Scientist: The target is acyl carrier protein from Actinomycetota: MATTEEIRAQLAELVNDVAGTPVEDVQLDKSFVDDLDVDSLAMVEIIVGCEEKFGVTIPDEESKNLKTVGDAVAYIEAHS

The starting antibody Fv, numbered sequentially along each chain, is: VH: QVQLVQSGAEVKKPGASVKVSCKASGYTFGLNIIHWVRQAPGQGLEWVGWIVLDFRATFYAQKFRGRVTMTRDTSISTAYMELSRLRSDDTAVYYCARLPRYRQETGIDYWGRGTLVTVSS VL: QAVLTQPPSVSGAPGQRVTISCTGSSSNIGAGKSVHWYQQLPGTAPKLLIYGNNKRPSGVPDRFSGSKSGTSASLAITGLQAEDEADYYCQSLDKSTDEDVFGGGTQLTVL

This is the structural model for those sequences.
Amino acid sequence: MATTEEIRAQLAELVNDVAGTPVEDVQLDKSFVDDLDVDSLAMVEIIVGCEEKFGVTIPDEESKNLKTVGDAVAYIEAHS
Amino acid sequence: QVQLVQSGAEVKKPGASVKVSCKASGYTFGLNIIHWVRQAPGQGLEWVGWIVLDFRATFYAQKFRGRVTMTRDTSISTAYMELSRLRSDDTAVYYCARLPRYRQETGIDYWGRGTLVTVSS
Amino acid sequence: QAVLTQPPSVSGAPGQRVTISCTGSSSNIGAGKSVHWYQQLPGTAPKLLIYGNNKRPSGVPDRFSGSKSGTSASLAITGLQAEDEADYYCQSLDKSTDEDVFGGGTQLTVL
């Protein structure tokens, strides 16, 4: 029952914990790699953290489609 | 207190494979990431790759892709690195080392003692 | 051939200050990636000395310090002691390859 903004805010905290990215920069239209400078290890930690925090499963083939913060939030909404 | 206990020294012939183990013990919260780093005699440190112990994610340095495989057995908290088609210039001490999850900026904080792999004809 | 360049050796007398440089590029240190430093005593595994450019783990004396500017980083050791004789490595992340990269290492001799 979490709203889009609630999920985004929790994801922003996770991205900050993993990669040091300021939480205010983690906006729906931002790319993890191109805009937020998330590297391969940080991305793995973010995916695993999302599974733990939101109780979702993100298979490898689906994780490759999560290019933006909005993609991740939409996936979490659809599978939680 | 994290401890990384590595398997013993190995002597191999060119063309063979070697599998080095790294058993993690001690208590930490969250996932552990194991880096593999090698050091040829008299040379510097060379990064091989990493594996996330609780998740089957791996990443290998381009130099080793196609020859290295990193695996783990979560039931015994053990990471493995297998290097195939060995050459004499693969002779090195192979270290496993830990990066705590959510702590990328803390650097690699615990290192195993290393496993000497000697490749000789 | 190391992605990060360090001088092969430096030396100093007891009590003196030495610095060890680590020169990267726009794809690693210059891209804002953190620099970590490791000390390797003869015959031992590396040990984390400095992390996040300038932070010391518990147990590392404050005579060890790190800094980063532009595409380069520096490790400074003041009050040099005989036990500081070791090899020192910098490490960062290369954005273009997503690989961890080490400097070639610097052998510190205490005269």

Structures and binding effects here are model predictions, and experiments might show something different.

Evaluate the effect of heavy Q104R on affinity. Heavy Gln104 rests against target Leu41 and Ala42.

Colleague: There is no discernible effect on predicted affinity, so the starting design remains the baseline. Arginine forms a salt bridge with target Asp39, but the old packing goes, and heavy Ile33 leaves target Glu45. Gain and losses may cancel.

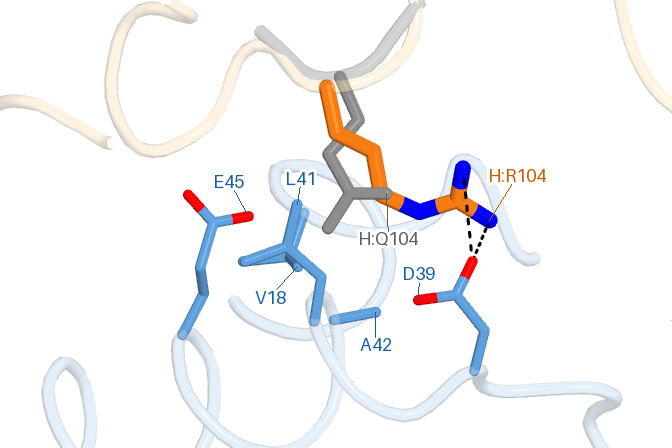
Heavy Q104R, with the old side chain gray, the new one orange, and target residues including Asp39, Leu41 and Ala42 blue. Here and below, any dashes link polar atoms that lie close in one sampled model; a bond that most other predictions lack is treated as absent in the text.

Scientist: Does heavy I33L strengthen or weaken the complex? The isoleucine touches target Leu41 and Glu45.

Colleague: It is predicted to weaken it. No reliable bound arrangement emerges, so contacts cannot explain why. Both side chains are hydrophobic, which suggests that shape matters here.

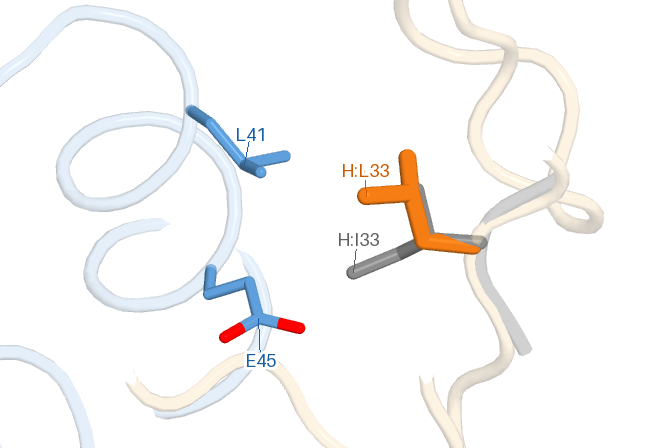
Heavy I33L beside target Leu41 and Glu45.

Scientist: Heavy Tyr102 lies against target Leu14 and Val18, and its backbone hydrogen-bonds to target Glu45. After Y102Q, how well does the antibody bind?

Colleague: Better, the predictions say, and this becomes the baseline. Glutamine only grazes target Asp39, and heavy Ile33 loses target Glu45. However, heavy Arg101 gains a salt bridge with that glutamate, and heavy Arg103 settles against target Ala19 and Gly20. Removing the ring may let the loop place its arginines better.

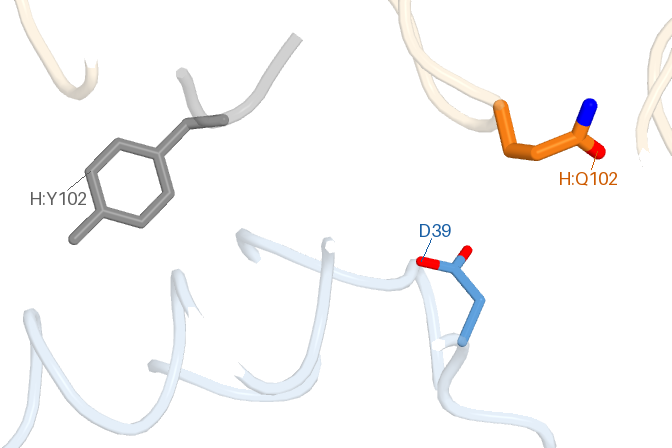
Heavy Y102Q near target Asp39, with the old binder overlaid on the new pose.

Scientist: Evaluate heavy G107K with light D98N. The glycine has no steady target contact. The aspartate sits against target Ser40 and the like-charged Asp39, hydrogen-bonding to that serine's backbone and side chain.

Colleague: Predicted affinity decreases sharply, and the placement becomes uncertain. Asparagine should ease the repulsion but may accept those hydrogen bonds less strongly, while lysine may crowd the loop. Either swap could be responsible.

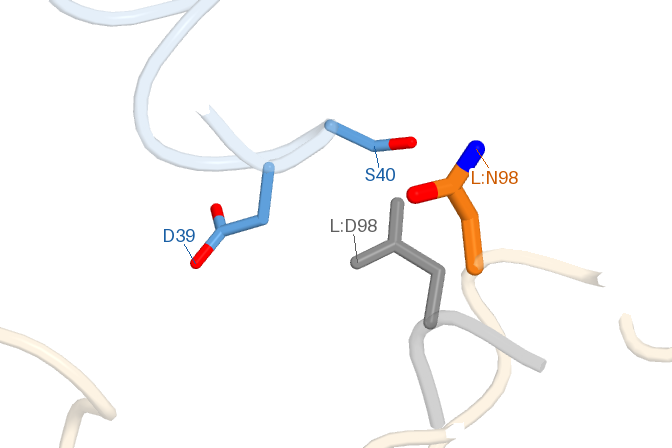
Light D98N beside target Asp39 and Ser40.

Scientist: Does heavy R103E strengthen or weaken the complex? The arginine touches target Ala19 and Gly20 and hydrogen-bonds to the backbone of target Asp17.

Colleague: It greatly weakens the modelled complex, leaving no dependable structure to inspect. A negative charge probably suits this acidic surface poorly, and glutamate's side chain cannot donate that hydrogen bond.

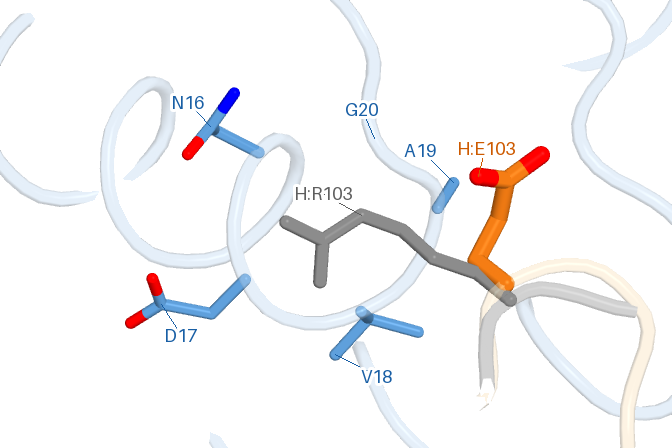
Heavy R103E near target Asp17, Ala19 and Gly20.

Scientist: How well does it bind after heavy Q102K and R103Q? Heavy Gln102 grazes target Asp39, and heavy Arg103 has those same contacts.

Colleague: Less well than the baseline, by prediction. The lysine finds no steady partner, while the new glutamine touches target Val18 and Ala19 without the backbone bond. Losing arginine may be the cost, though the swaps aren't separated.

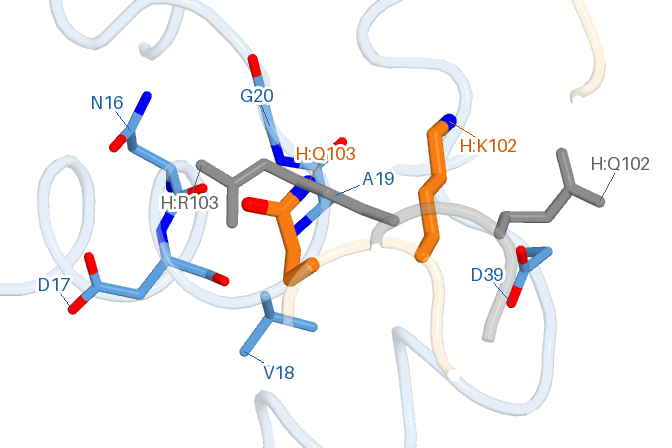
Heavy Q102K and R103Q with target Asp17, Val18, Ala19 and Asp39.

Scientist: Evaluate heavy F55W with heavy R101M. The phenylalanine covers target Val44 and Val48, and the arginine leans on target Glu45, forming a salt bridge.

Colleague: Computed affinity decreases. Tryptophan keeps both valines and adds target Ile47, while methionine touches target Leu41 and Glu45 but cannot pair charges. The lost bridge may outweigh the added packing, although tryptophan could also contribute to the drop.

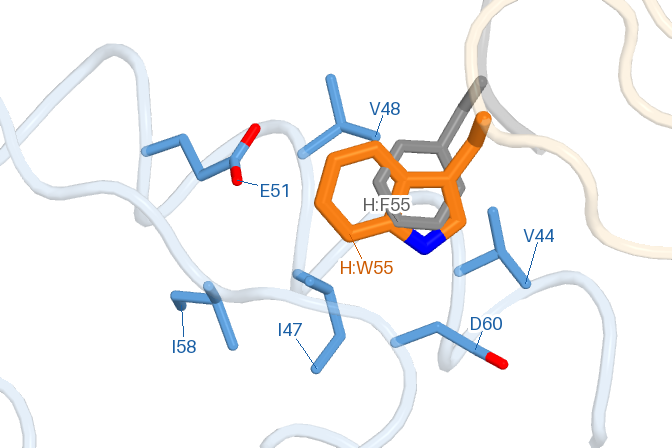
Heavy F55W beside target Val44, Ile47 and Val48.

Scientist: Do heavy F55Y and Q104S strengthen or weaken the complex? Heavy Phe55 covers those valines, and heavy Gln104 now has no steady target contact.

Colleague: They strengthen it in the predictions, and both join the baseline. Tyrosine contacts target Val44, Ile47 and Val48 and hydrogen-bonds to the backbone of target Ile58. A ring with a polar tip plausibly suits this patch's edge. Serine makes no lasting contact, but could help indirectly.

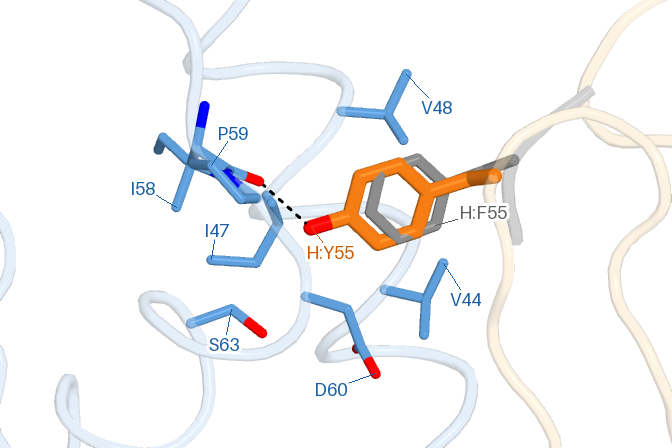
Heavy F55Y with target Val44, Ile47, Val48 and Ile58.

Scientist: How well does it bind after heavy R56I and F59L? The arginine skims target Asp60, and the phenylalanine rests on target Ser40.

Colleague: It is expected to bind better, so this design becomes the baseline. Isoleucine and leucine only brush those same respective partners, and light Asp98 loses its packing against target Ser40 while keeping its hydrogen bonds. These contacts don't explain the gain.

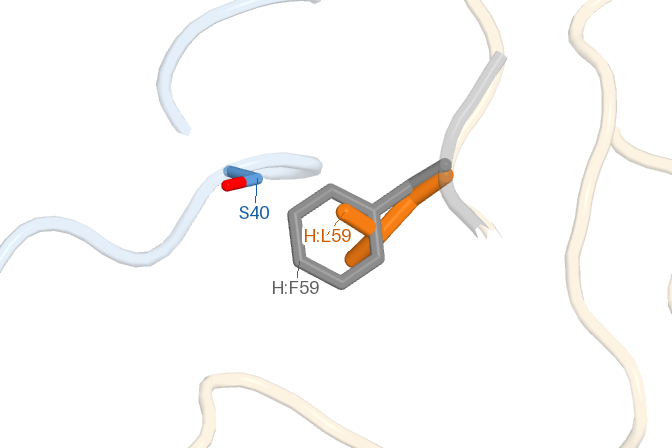
Heavy F59L beside target Ser40.

Scientist: Evaluate heavy I56R with light D98N. The isoleucine brushes target Asp60, and the aspartate hydrogen-bonds to target Ser40.

Colleague: Predicted affinity decreases steeply. Arginine just skims target Asp60, and asparagine grazes target Asp39 and Ser40 without the hydrogen bonds. Heavy Tyr55 gains contact with target Asp60, and heavy Arg101 bonds to target Leu41's backbone, apparently without compensating. Both designs containing light D98N fare much worse, which implicates it, though it never appears alone.

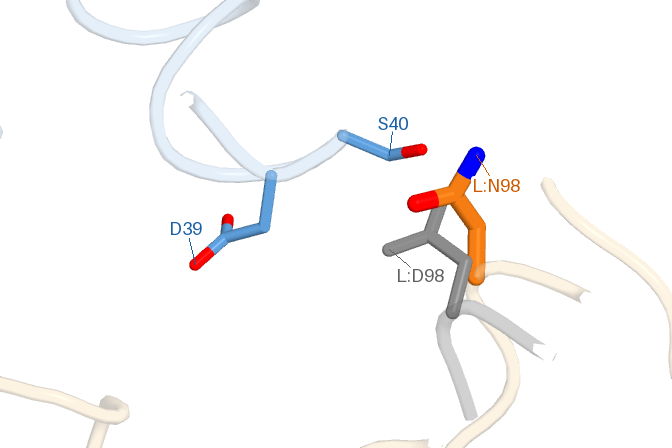
Light D98N near target Asp39 and Ser40.

Scientist: Does heavy Y55I strengthen or weaken the complex? The tyrosine covers target Val44, Ile47 and Val48 and bonds to target Ile58's backbone.

Colleague: It weakens the modelled complex. Isoleucine keeps only the valines, and heavy Val52 loses contact with target Val44. Tyrosine's reach and hydroxyl probably both matter.

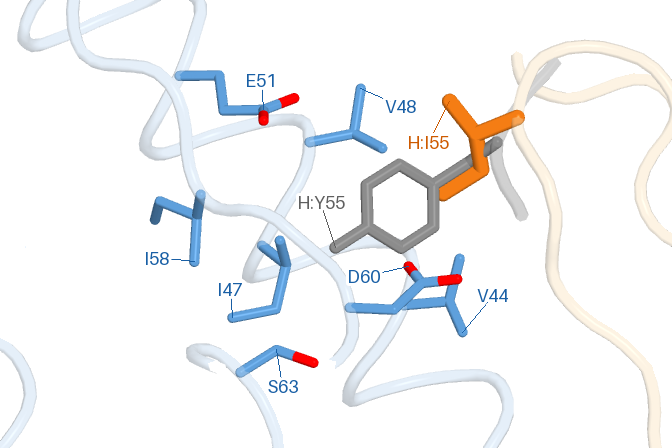
Heavy Y55I with target Val44, Ile47, Val48 and Ile58.

Scientist: How well does it bind after heavy L99N and R103G? The leucine has no steady target contact, and the arginine lies against target Ala19 and Gly20.

Colleague: Far less well, according to the predictions. Asparagine finds no partner either. Glycine gives up the arginine's contacts, although its backbone bonds to target Glu45, and light Asp98 regains packing against target Ser40. Removing a hydrophobic side chain while adding a flexible glycine may unsettle the loop.

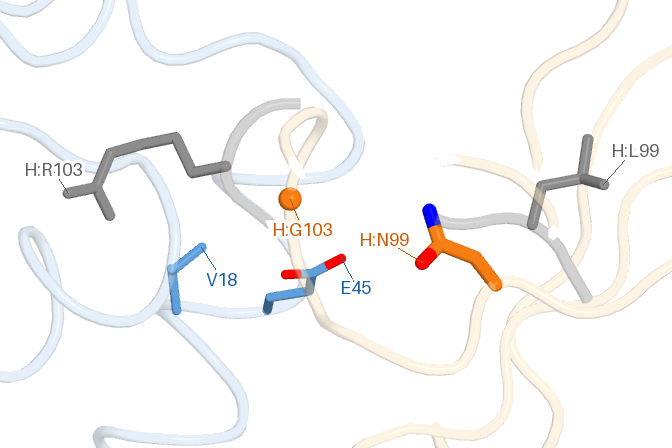
Heavy L99N and R103G with target Val18 and Glu45, the old binder overlaid on the new pose.

Scientist: Evaluate heavy V52I. The valine touches target Val44.

Colleague: Computed affinity decreases. Isoleucine keeps that contact, but heavy Leu31 loses target Val48, heavy Tyr55 loses its backbone bond to target Ile58, and light Asp98 nears the like-charged target Asp39. The extra bulk may nudge the interface out of alignment.

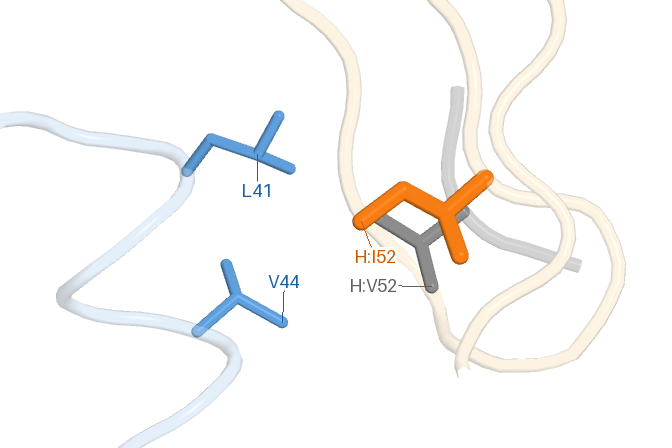
Heavy V52I beside target Leu41 and Val44.

Scientist: Does heavy Y55M strengthen or weaken the complex? The baseline tyrosine has its hydrophobic patch and its bond to target Ile58.

Colleague: The prediction is a weaker complex. Methionine retains only target Val44, which heavy Val52 no longer touches, while light Asp98 regains packing against target Ser40. A flexible hydrophobic chain seems a poor substitute for the ring and hydroxyl.

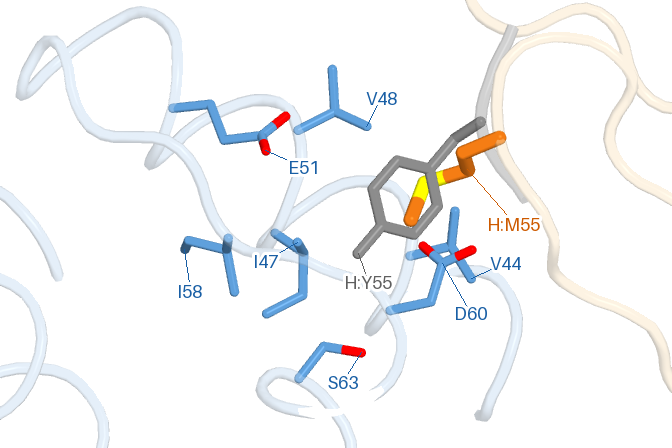
Heavy Y55M with target Val44, Ile47, Val48 and Ile58.

Scientist: How well does it bind after heavy R103G and light L93F? The arginine contacts target Ala19 and Gly20, and the leucine contacts target Asp39.

Colleague: It is expected to bind less well. Glycine has no steady contact, phenylalanine keeps target Asp39, and heavy Val52 leaves target Val44. Losing arginine is a plausible cause, since every design replacing it falls back, but phenylalanine's share is unknown.

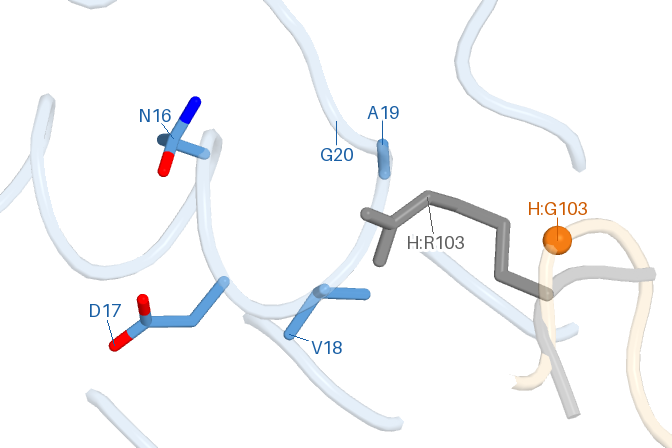
Heavy R103G near target Ala19 and Gly20.

Scientist: Evaluate heavy I56G with heavy S104Q. The isoleucine brushes target Asp60, and the serine has no lasting target contact.

Colleague: Predicted affinity decreases greatly. Neither new residue holds a target contact, and heavy Val52 loses target Val44. That hardly explains so large a drop, though glycine might loosen the loop carrying heavy Val52 and Tyr55.

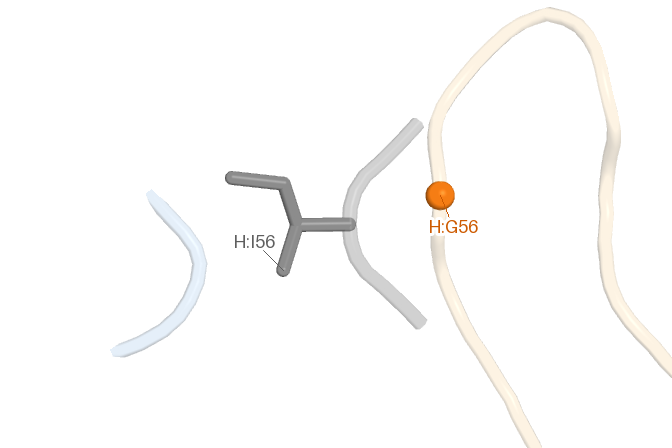
Heavy I56G, with no target residue close enough to draw.

Scientist: Which design is best overall?

Colleague: The one carrying heavy F55Y, R56I, F59L, Y102Q and Q104S. It is predicted to bind far better than the start, with moderate confidence in its interface. Its sequence is: VH: QVQLVQSGAEVKKPGASVKVSCKASGYTFGLNIIHWVRQAPGQGLEWVGWIVLDYIATLYAQKFRGRVTMTRDTSISTAYMELSRLRSDDTAVYYCARLPRQRSETGIDYWGRGTLVTVSS VL: QAVLTQPPSVSGAPGQRVTISCTGSSSNIGAGKSVHWYQQLPGTAPKLLIYGNNKRPSGVPDRFSGSKSGTSASLAITGLQAEDEADYYCQSLDKSTDEDVFGGGTQLTVL

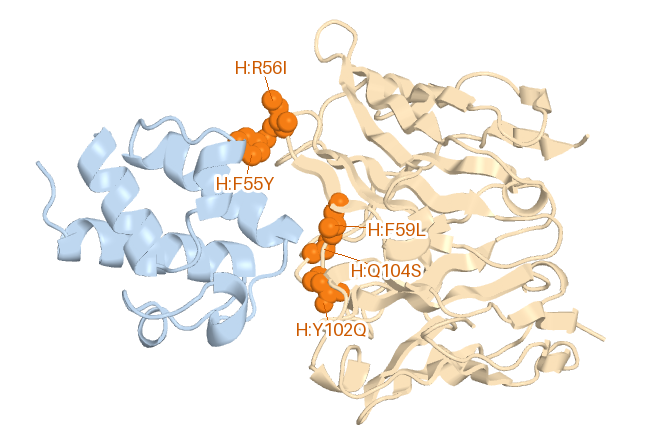
The whole final complex, with the target pale blue, the binder pale orange, and side chains that differ from the start as orange spheres.

Scientist: What does this target want from a binder?

Colleague: The predictions favor a snug hydrophobic cover over the target helix bearing Leu41, Val44, Ile47 and Val48, supplied by heavy Leu31, Ile33, Trp50, Val52 and Tyr55. Tyrosine suits heavy position 55, where it also bonds to target Ile58's backbone.

Around that core, they favor positive side chains: heavy Arg101 pairing with target Glu45, light Lys33 and Lys95 pairing with target Asp37, and heavy Arg103 lying against target Ala19 and Gly20. The exception is light Asp98, whose carboxylate hydrogen-bonds to target Ser40. At heavy position 102, glutamine is preferred to tyrosine, apparently for what it lets its neighbors do.

They argue against an acid at heavy position 103, isoleucine or methionine in place of heavy Tyr55, and even the conservative heavy I33L and V52I. Paired swaps also caution against neutralizing light Asp98 or heavy Arg101, or putting glycine at heavy positions 56 or 103. Although the target is acidic, simply adding positive charge brings no predicted gain in these designs.